Q: What are the starting sequences?

A: The target is a CheW-like domain-containing protein from unclassified Deltaproteobacteria, possibly just one domain of it: MIQFFYRRPKFPVLCDVQGVLIGAGTPRQFSDAIGSIKLPAGGHLPLIDAAAEGWTLVVDYMTVSPLTSKKRWTKKEVIAVFNGSKTARRAGLEYPLRSLSSKRFDRILRDIVKLVLNANKLVERDRAT

The binder is a 122-residue nanobody, numbered sequentially along its chain: QVQLVESGGGLVQAGGSLRLSCAASGSISSIYATGWYRQAPGKQRELVAVIFDKGTTLYADSVEGRSTISSDNAKNTVYLQLSSLKPEDTAVYYCNANTGRSSLTADGGGYWGQGTQVTVSS

Co-folded model of the target and the binder:
């Protein structure tokens, strides 16, 4: 369902859907997660990849494009996206801002995606009960 | 089959403007998106702007605020208006018409023009 215009992001990826985060380790996992939720019509949603490159999910075309207003992300910026998200706040989670020089960006993103996936499972379980 | 012809390149002074054109012919009804790309000497080719078949437009950060992509359906032509040109904008500019909606690859389908040179002098 999800298409990649021109080239693909380096997985895992993190997509910000108006403060609700979607994390995915593979293109199929991302397509399934995005296709199962209601997205804002006409939305241009930011997506961050493991290489710290910014992308745009074009909702009307279900297409991930390398064209974006924010091409590069720092470690502090992606952590701020997670810590300020509805996903993190609802789960009571925070990713620490210290010792960043000892971690590469891709490790921080993988950690955050793992936290997002676990947080989203907890929310889905609560709704089913 | 789709054929693309770029035009409008040339030499321009910094601060100037150019309008690039990409005229399409052949099986054009299948075009999903038309993109403008550029490649400067010694650099990788980069996507600059795209216009989708329903009119959605996206721009690279490097040209946002200084470029406009548009289409004239009567002429089957997509334009890239560049303004406030900088020496860093010097490149060969290519257009690409993508016809796939359901399956795109990283180097995916579509048709390329031959390119038009833009040279911005300081």
């Amino acid at each position: 369902m999800i298409q990649f215009f021109y080239r693909r992001p380096k997985f895992p990826v993190l997509c910000d859907v108006q403060g609700v985060l979607i994390g995915a380790g593979t293109p199929r996992q991302f397509s399934d997660a995005i296709g199962s939720i209601k997205l804002p019509a006409g939305g241009h949603l930011p997506l961050i990849d493991a290489a710290a490159e910014g992308w745009t999910l074009v909702v009307d075309y279900m297409t991930v494009s390398p064209l974006t207003s924010k091409k590069r992300w720092t470690k502090k910026e992606v952590i701020a996206v997670f810590n300020g998200s509805k996903t993190a706040r609802r789960a009571g989670l925070e990713y620490p801002l210290r010792s960043l020089s000892s971690k590469r960006f891709d490790r921080i993103l993988r950690d955050i995606v793992k936290l997002v996936l676990n947080a989203n499972k907890l929310v889905e379980r609560d709704r089913a009960t | 089959q789709v054929q693309l012809v770029e035009s409008g390149g040339g030499l321009v002074q910094a601060g100037g403007s150019l309008r690039l054109s990409c005229a399409a012919s052949g099986s054009i009804s299948s075009i999903y998106a038309t993109g403008w790309y550029r490649q400067a000497p010694g650099k990788q080719r980069e996507l600059v702007a795209v216009i989708f078949d329903k009119g959605t437009t996206l721009y690279a950060d490097s040209v946002e605020g200084r470029s406009t992509i548009s289409s004239d359906n009567a002429k089957n032509t997509v334009y890239l208006q560049l303004s406030s040109l900088k020496p860093e904008d010097t490149a060969v500019y290519y257009c690409n018409a993508n016809t796939g909606r359901s399956s795109l690859t990283a180097d995916g389908g579509g048709y390329w023009g031959q390119g038009t040179q833009v040279t911005v002098s300081s």

All structures and binding effects here are computed predictions, not measurements.

Q: Where is the site?

A: It spans target strand residues Q3, F4, F5, H44, T56, V58, T63 and S65, and loop residues Y6 to R8, D60, Y61 and P66 to S69. The nanobody meets it with its three CDR loops and part of its framework. Each mutant is compared with the template, the best design so far.

Q: Binder F52, in CDR2, packs against target Y61. What does F52→H do?

A: Predicted binding is much weaker, and no reliable pose emerges. Histidine is smaller and more polar, so it probably makes a poor partner for the tyrosine ring.

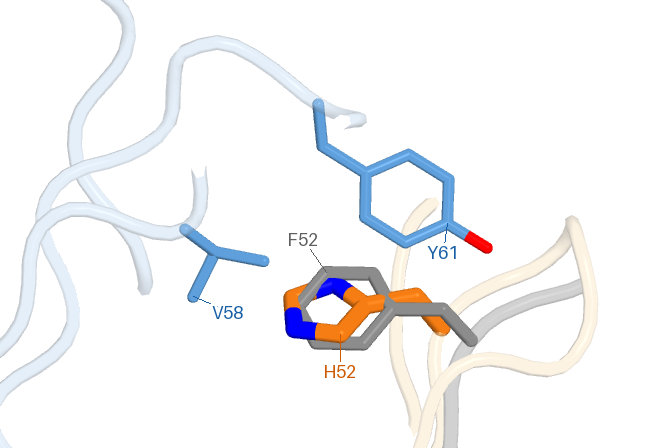
F52→H near target V58 and Y61, with the old side chain gray, the new one orange and target residues blue. Only one of the repeated predictions is pictured each time, with dashes for its possible hydrogen bonds; the description keeps to bonds found in a majority of the models.

Q: Binder A33, in CDR1, only grazes target F5. What about A33→I?

A: Predicted affinity increases, and this becomes the template. Isoleucine packs against target F5, probably filling space that alanine leaves empty.

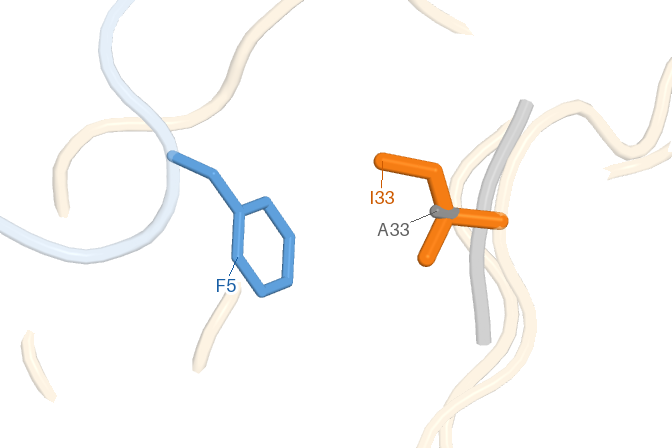
A33→I beside target F5.

Q: Binder D107, in CDR3, has no lasting contact with the target. And D107→P?

A: The modelled interface improves, so the substitution is kept. Proline rests against target Y6. Its ring suits an aromatic neighbour and may also stiffen the loop.

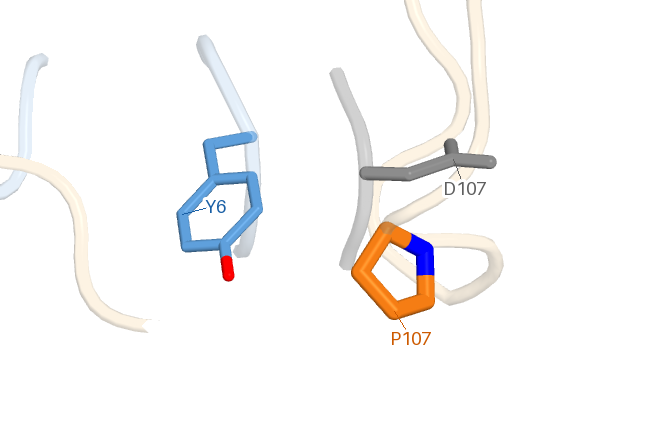
D107→P beside target Y6.

Q: Binder I33 now lies against target F5. How does I33→V fare?

A: The mutant is predicted to bind more weakly, so isoleucine stays. Valine still touches target F5 but, being one carbon smaller, presumably fills the space less well.

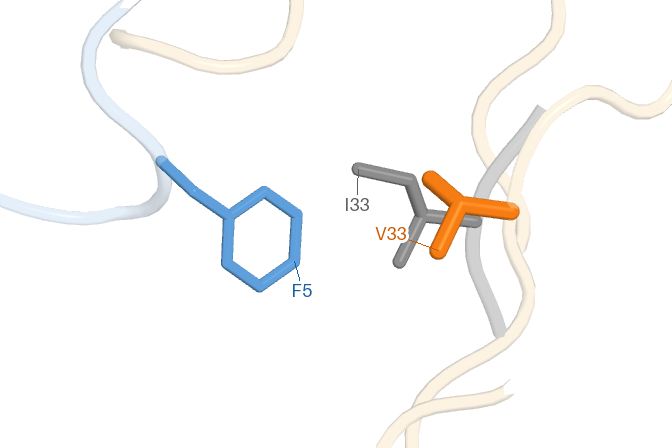
I33→V beside target F5.

Q: Binder Y32, in CDR1, leans on target Y61. What follows from Y32→R?

A: Predicted affinity decreases, and the template stands. Arginine makes no persistent contact. Binder T105 gains a backbone hydrogen bond with target F4 and touches target R8, but this apparently cannot replace the aromatic packing.

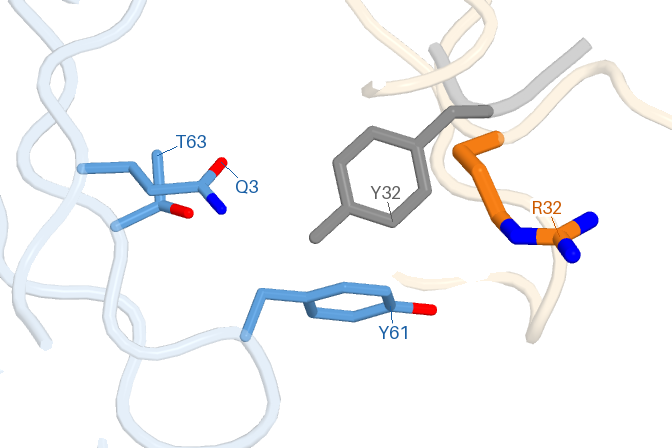
Y32→R with target Q3, Y61 and T63.

Q: Binder K54, in CDR2, packs on target Y61 and hydrogen-bonds to it through its own backbone. What about K54→R?

A: Predicted binding is stronger, giving a new template. Arginine keeps both contacts and adds a hydrogen bond to the backbone of target D60, while binder T105 gains one to the backbone of target F4. Arginine's longer reach and extra donor groups probably help.

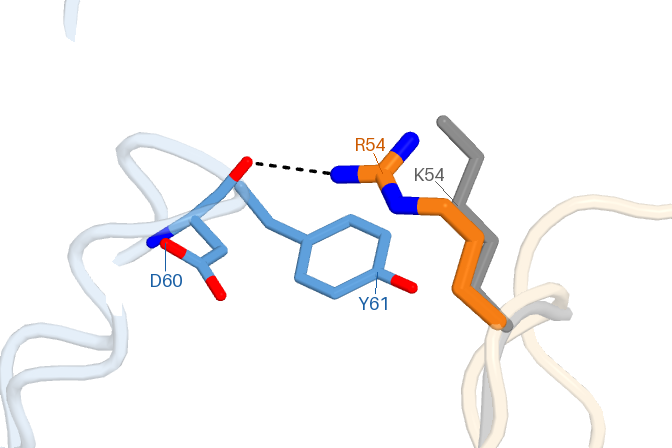
K54→R with target D60 and Y61.

Q: Binder A106, in CDR3, has no stable target contact. What does A106→S do?

A: The modelled interface deteriorates sharply, and the mutant is dropped. Serine makes no stable contact either, so the contacts do not explain the loss.

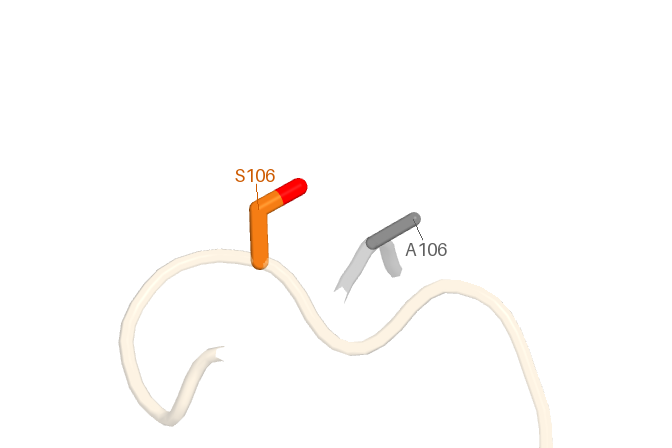
A106→S, with the old binder laid onto the new pose and no target residue near enough to draw.

Q: In CDR3, binder V-shaped contacts aside, T99 and A106 have no steady partner, while T105 hydrogen-bonds to the backbone of target F4 and touches target R8. How does T99→V + T105→D + A106→S fare?

A: It is predicted to bind more tightly, and all three carry forward. Binder D105 keeps the backbone pairing with target F4, packs against it and forms a salt bridge with target R8. Binder V99 has no steady contact, S106 brushes target Y6, and D53 loses its hydrogen bond to target Y61. The salt bridge is a plausible cause, especially as A106→S alone does badly, but no mutant isolates it.

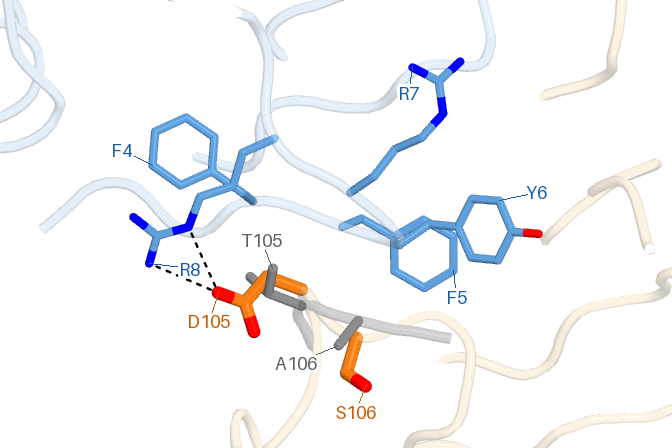
T105→D + A106→S with target F4, F5, Y6, R7 and R8.

Q: Binder L58, in CDR2, packs on target V58 and L67. Binder L104 touches target F5 and pairs backbones with target Y6, and D105 holds target F4 and R8. What about L58→H + L104→I + D105→I?

A: Predicted affinity decreases steeply, with no dependable pose, so the template is unchanged. The mutant puts a polar ring against hydrophobic residues, alters branching along the paired backbone and removes the salt bridge's acid. Any of these could be responsible.

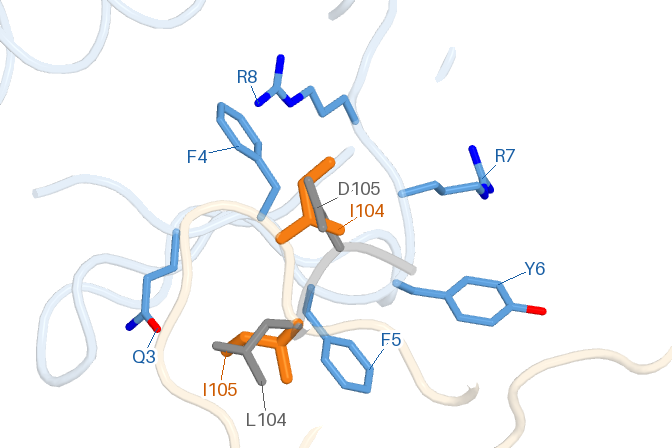
L104→I + D105→I with target Q3, F4, F5, Y6, R7 and R8.

Q: Binder N98, in CDR3, just brushes target F5. And N98→R?

A: This mutant is predicted to bind better and becomes the template. Arginine packs against target F5, probably because its long chain and flat, charged tip suit an aromatic ring.

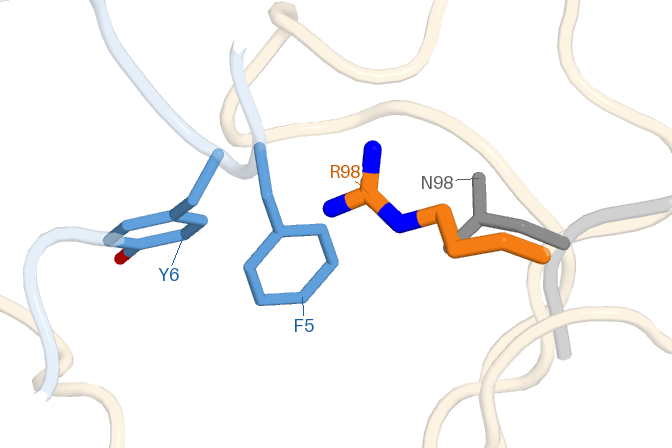
N98→R with target F5 and Y6.

Q: Binder P107 sits against target Y6. What does P107→L do?

A: Predicted binding is weaker, so proline remains. Leucine still packs on target Y6, and binder D53, D61 and E64 gain contacts with target Y61, K71 and S69, respectively. The contacts do not account for the decline; proline's hold on the loop's shape may matter.

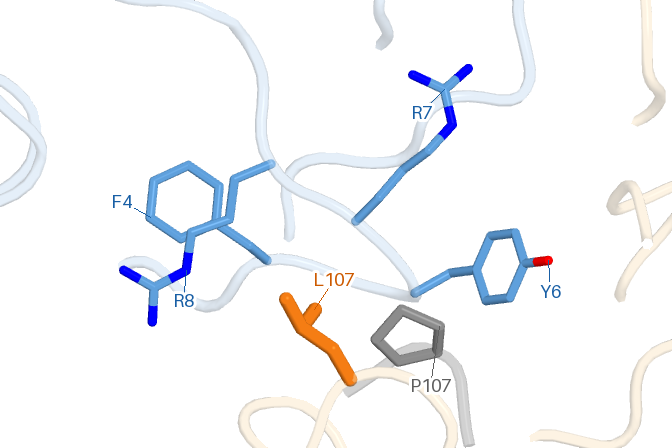
P107→L with target F4, Y6, R7 and R8, the old binder laid onto the new pose.

Q: Binder R54 engages target Y61 and the backbone of target D60. How about R54→D?

A: The mutant is predicted to bind far worse, has no credible pose and is set aside. Aspartate is short, cannot donate arginine's hydrogen bond and may be repelled by target D60.

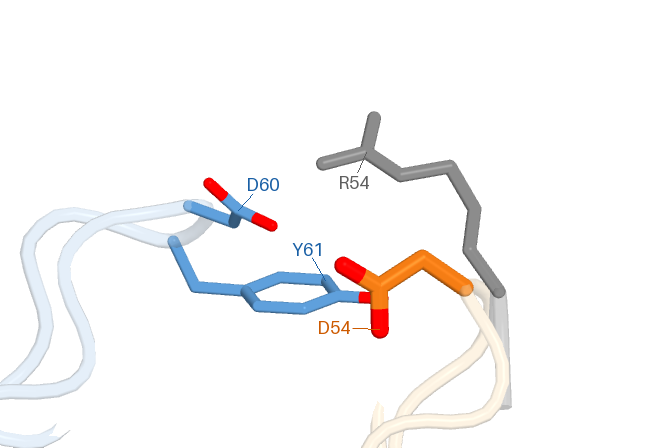
R54→D with target D60 and Y61, the mutant laid onto the template's pose.

Q: Binder F52 still packs against target Y61. What about F52→L?

A: The modelled interface deteriorates, and phenylalanine stays. Leucine keeps that contact, while binder D53 gains a hydrogen bond to target Y61 and binder E64 touches target S69. Together with the histidine result, this suggests the position needs a ring that is both aromatic and nonpolar.

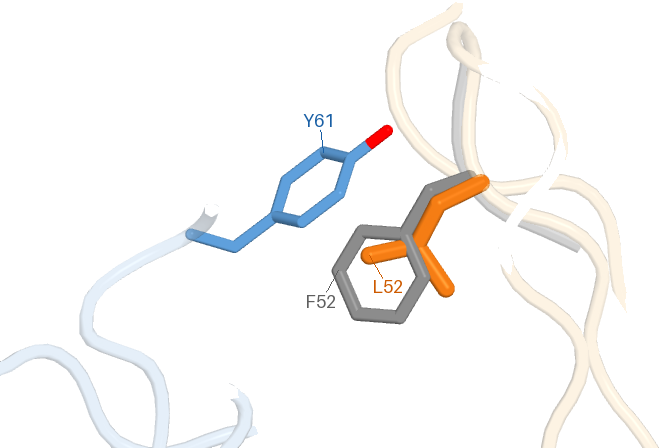
F52→L beside target Y61.

Q: Binder L58 lies against target V58 and L67. What does L58→W do?

A: Predicted affinity decreases greatly, no convincing pose is found, and leucine is retained. Tryptophan is probably too bulky for this hydrophobic spot.

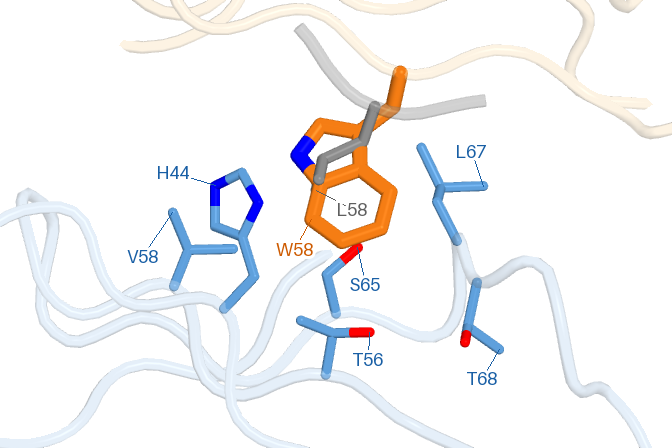
L58→W with target H44, T56, V58, S65, L67 and T68.

Q: Binder F52 contacts target Y61, binder L58 contacts target V58 and L67, and binder R101, in CDR3, contacts target Q3. How does F52→I + L58→V + R101→F fare?

A: It is predicted to bind much more weakly, without a trustworthy pose, and none of it is kept. Losing the ring at 52 and shortening 58 could both loosen the packing, but the three effects cannot be separated.

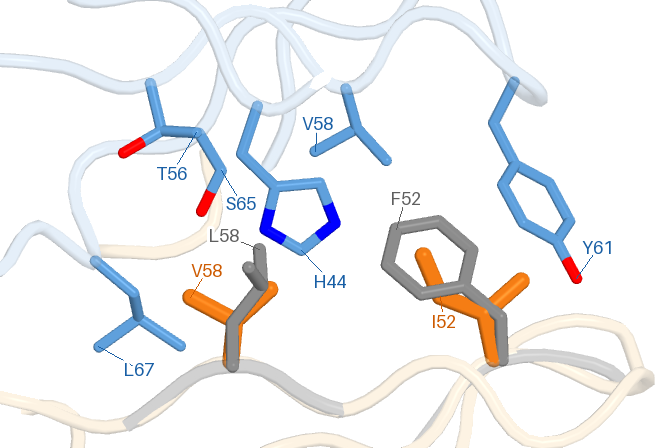
F52→I + L58→V with target H44, T56, V58, Y61, S65 and L67, the mutant laid onto the template's pose.

Q: Binder R101 rests on target Q3. What about R101→T by itself?

A: Predicted binding is essentially unchanged, and the template stays. Threonine also packs on target Q3, binder D53 gains a hydrogen bond to target Y61, and binder L104 gains contact with target F5. Arginine's charge seems dispensable here.

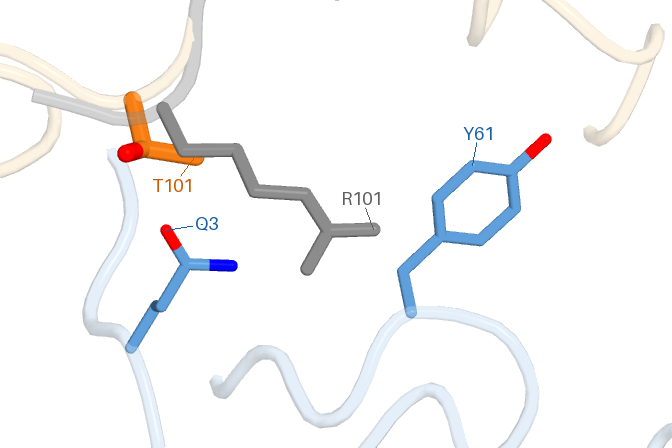
R101→T with target Q3 and Y61.

Q: Which design is best overall?

A: The one carrying A33→I + K54→R + N98→R + T99→V + T105→D + A106→S + D107→P. It is predicted to bind far better than the start, with a confidently modelled interface.

Its sequence is: QVQLVESGGGLVQAGGSLRLSCAASGSISSIYITGWYRQAPGKQRELVAVIFDRGTTLYADSVEGRSTISSDNAKNTVYLQLSSLKPEDTAVYYCNARVGRSSLDSPGGGYWGQGTQVTVSS

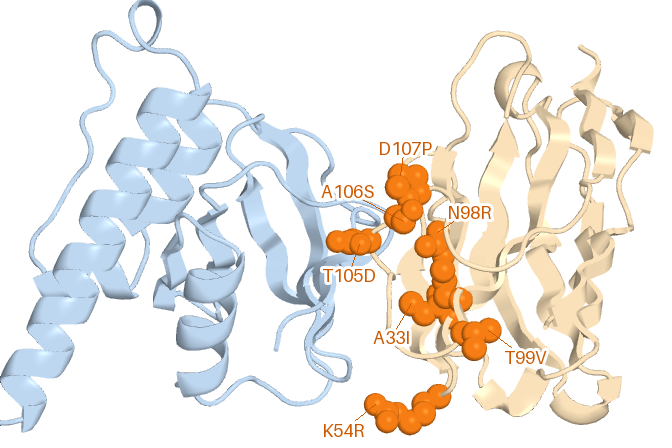
The final complex, with the target pale blue, the binder pale orange and side chains that differ from the start as orange spheres.

Q: What does this target want from a binder?

A: The predictions favor close packing around its aromatic residues. Target F5 takes isoleucine at binder position 33 and arginine at 98, alongside binder L47 and V50. Target Y6 takes proline at 107, with framework Y37 and L47. Target Y61 suits tyrosine at 32, phenylalanine at 52 and arginine at 54, which also reaches the backbone of target D60.

They also favor keeping leucine at binder position 58 against target V58 and L67, and pairing the backbone at 104 and 105 with target Y6 and F4. Aspartate at 105 complements target R8, though its benefit appears only in combination. Position 101 tolerates threonine as well as arginine.

The changes to avoid, by these predictions, are a smaller side chain at 33, replacing the rings at 32, 52 or 107, an acid at 54, tryptophan's bulk at 58, and serine at 106 without the accompanying substitutions.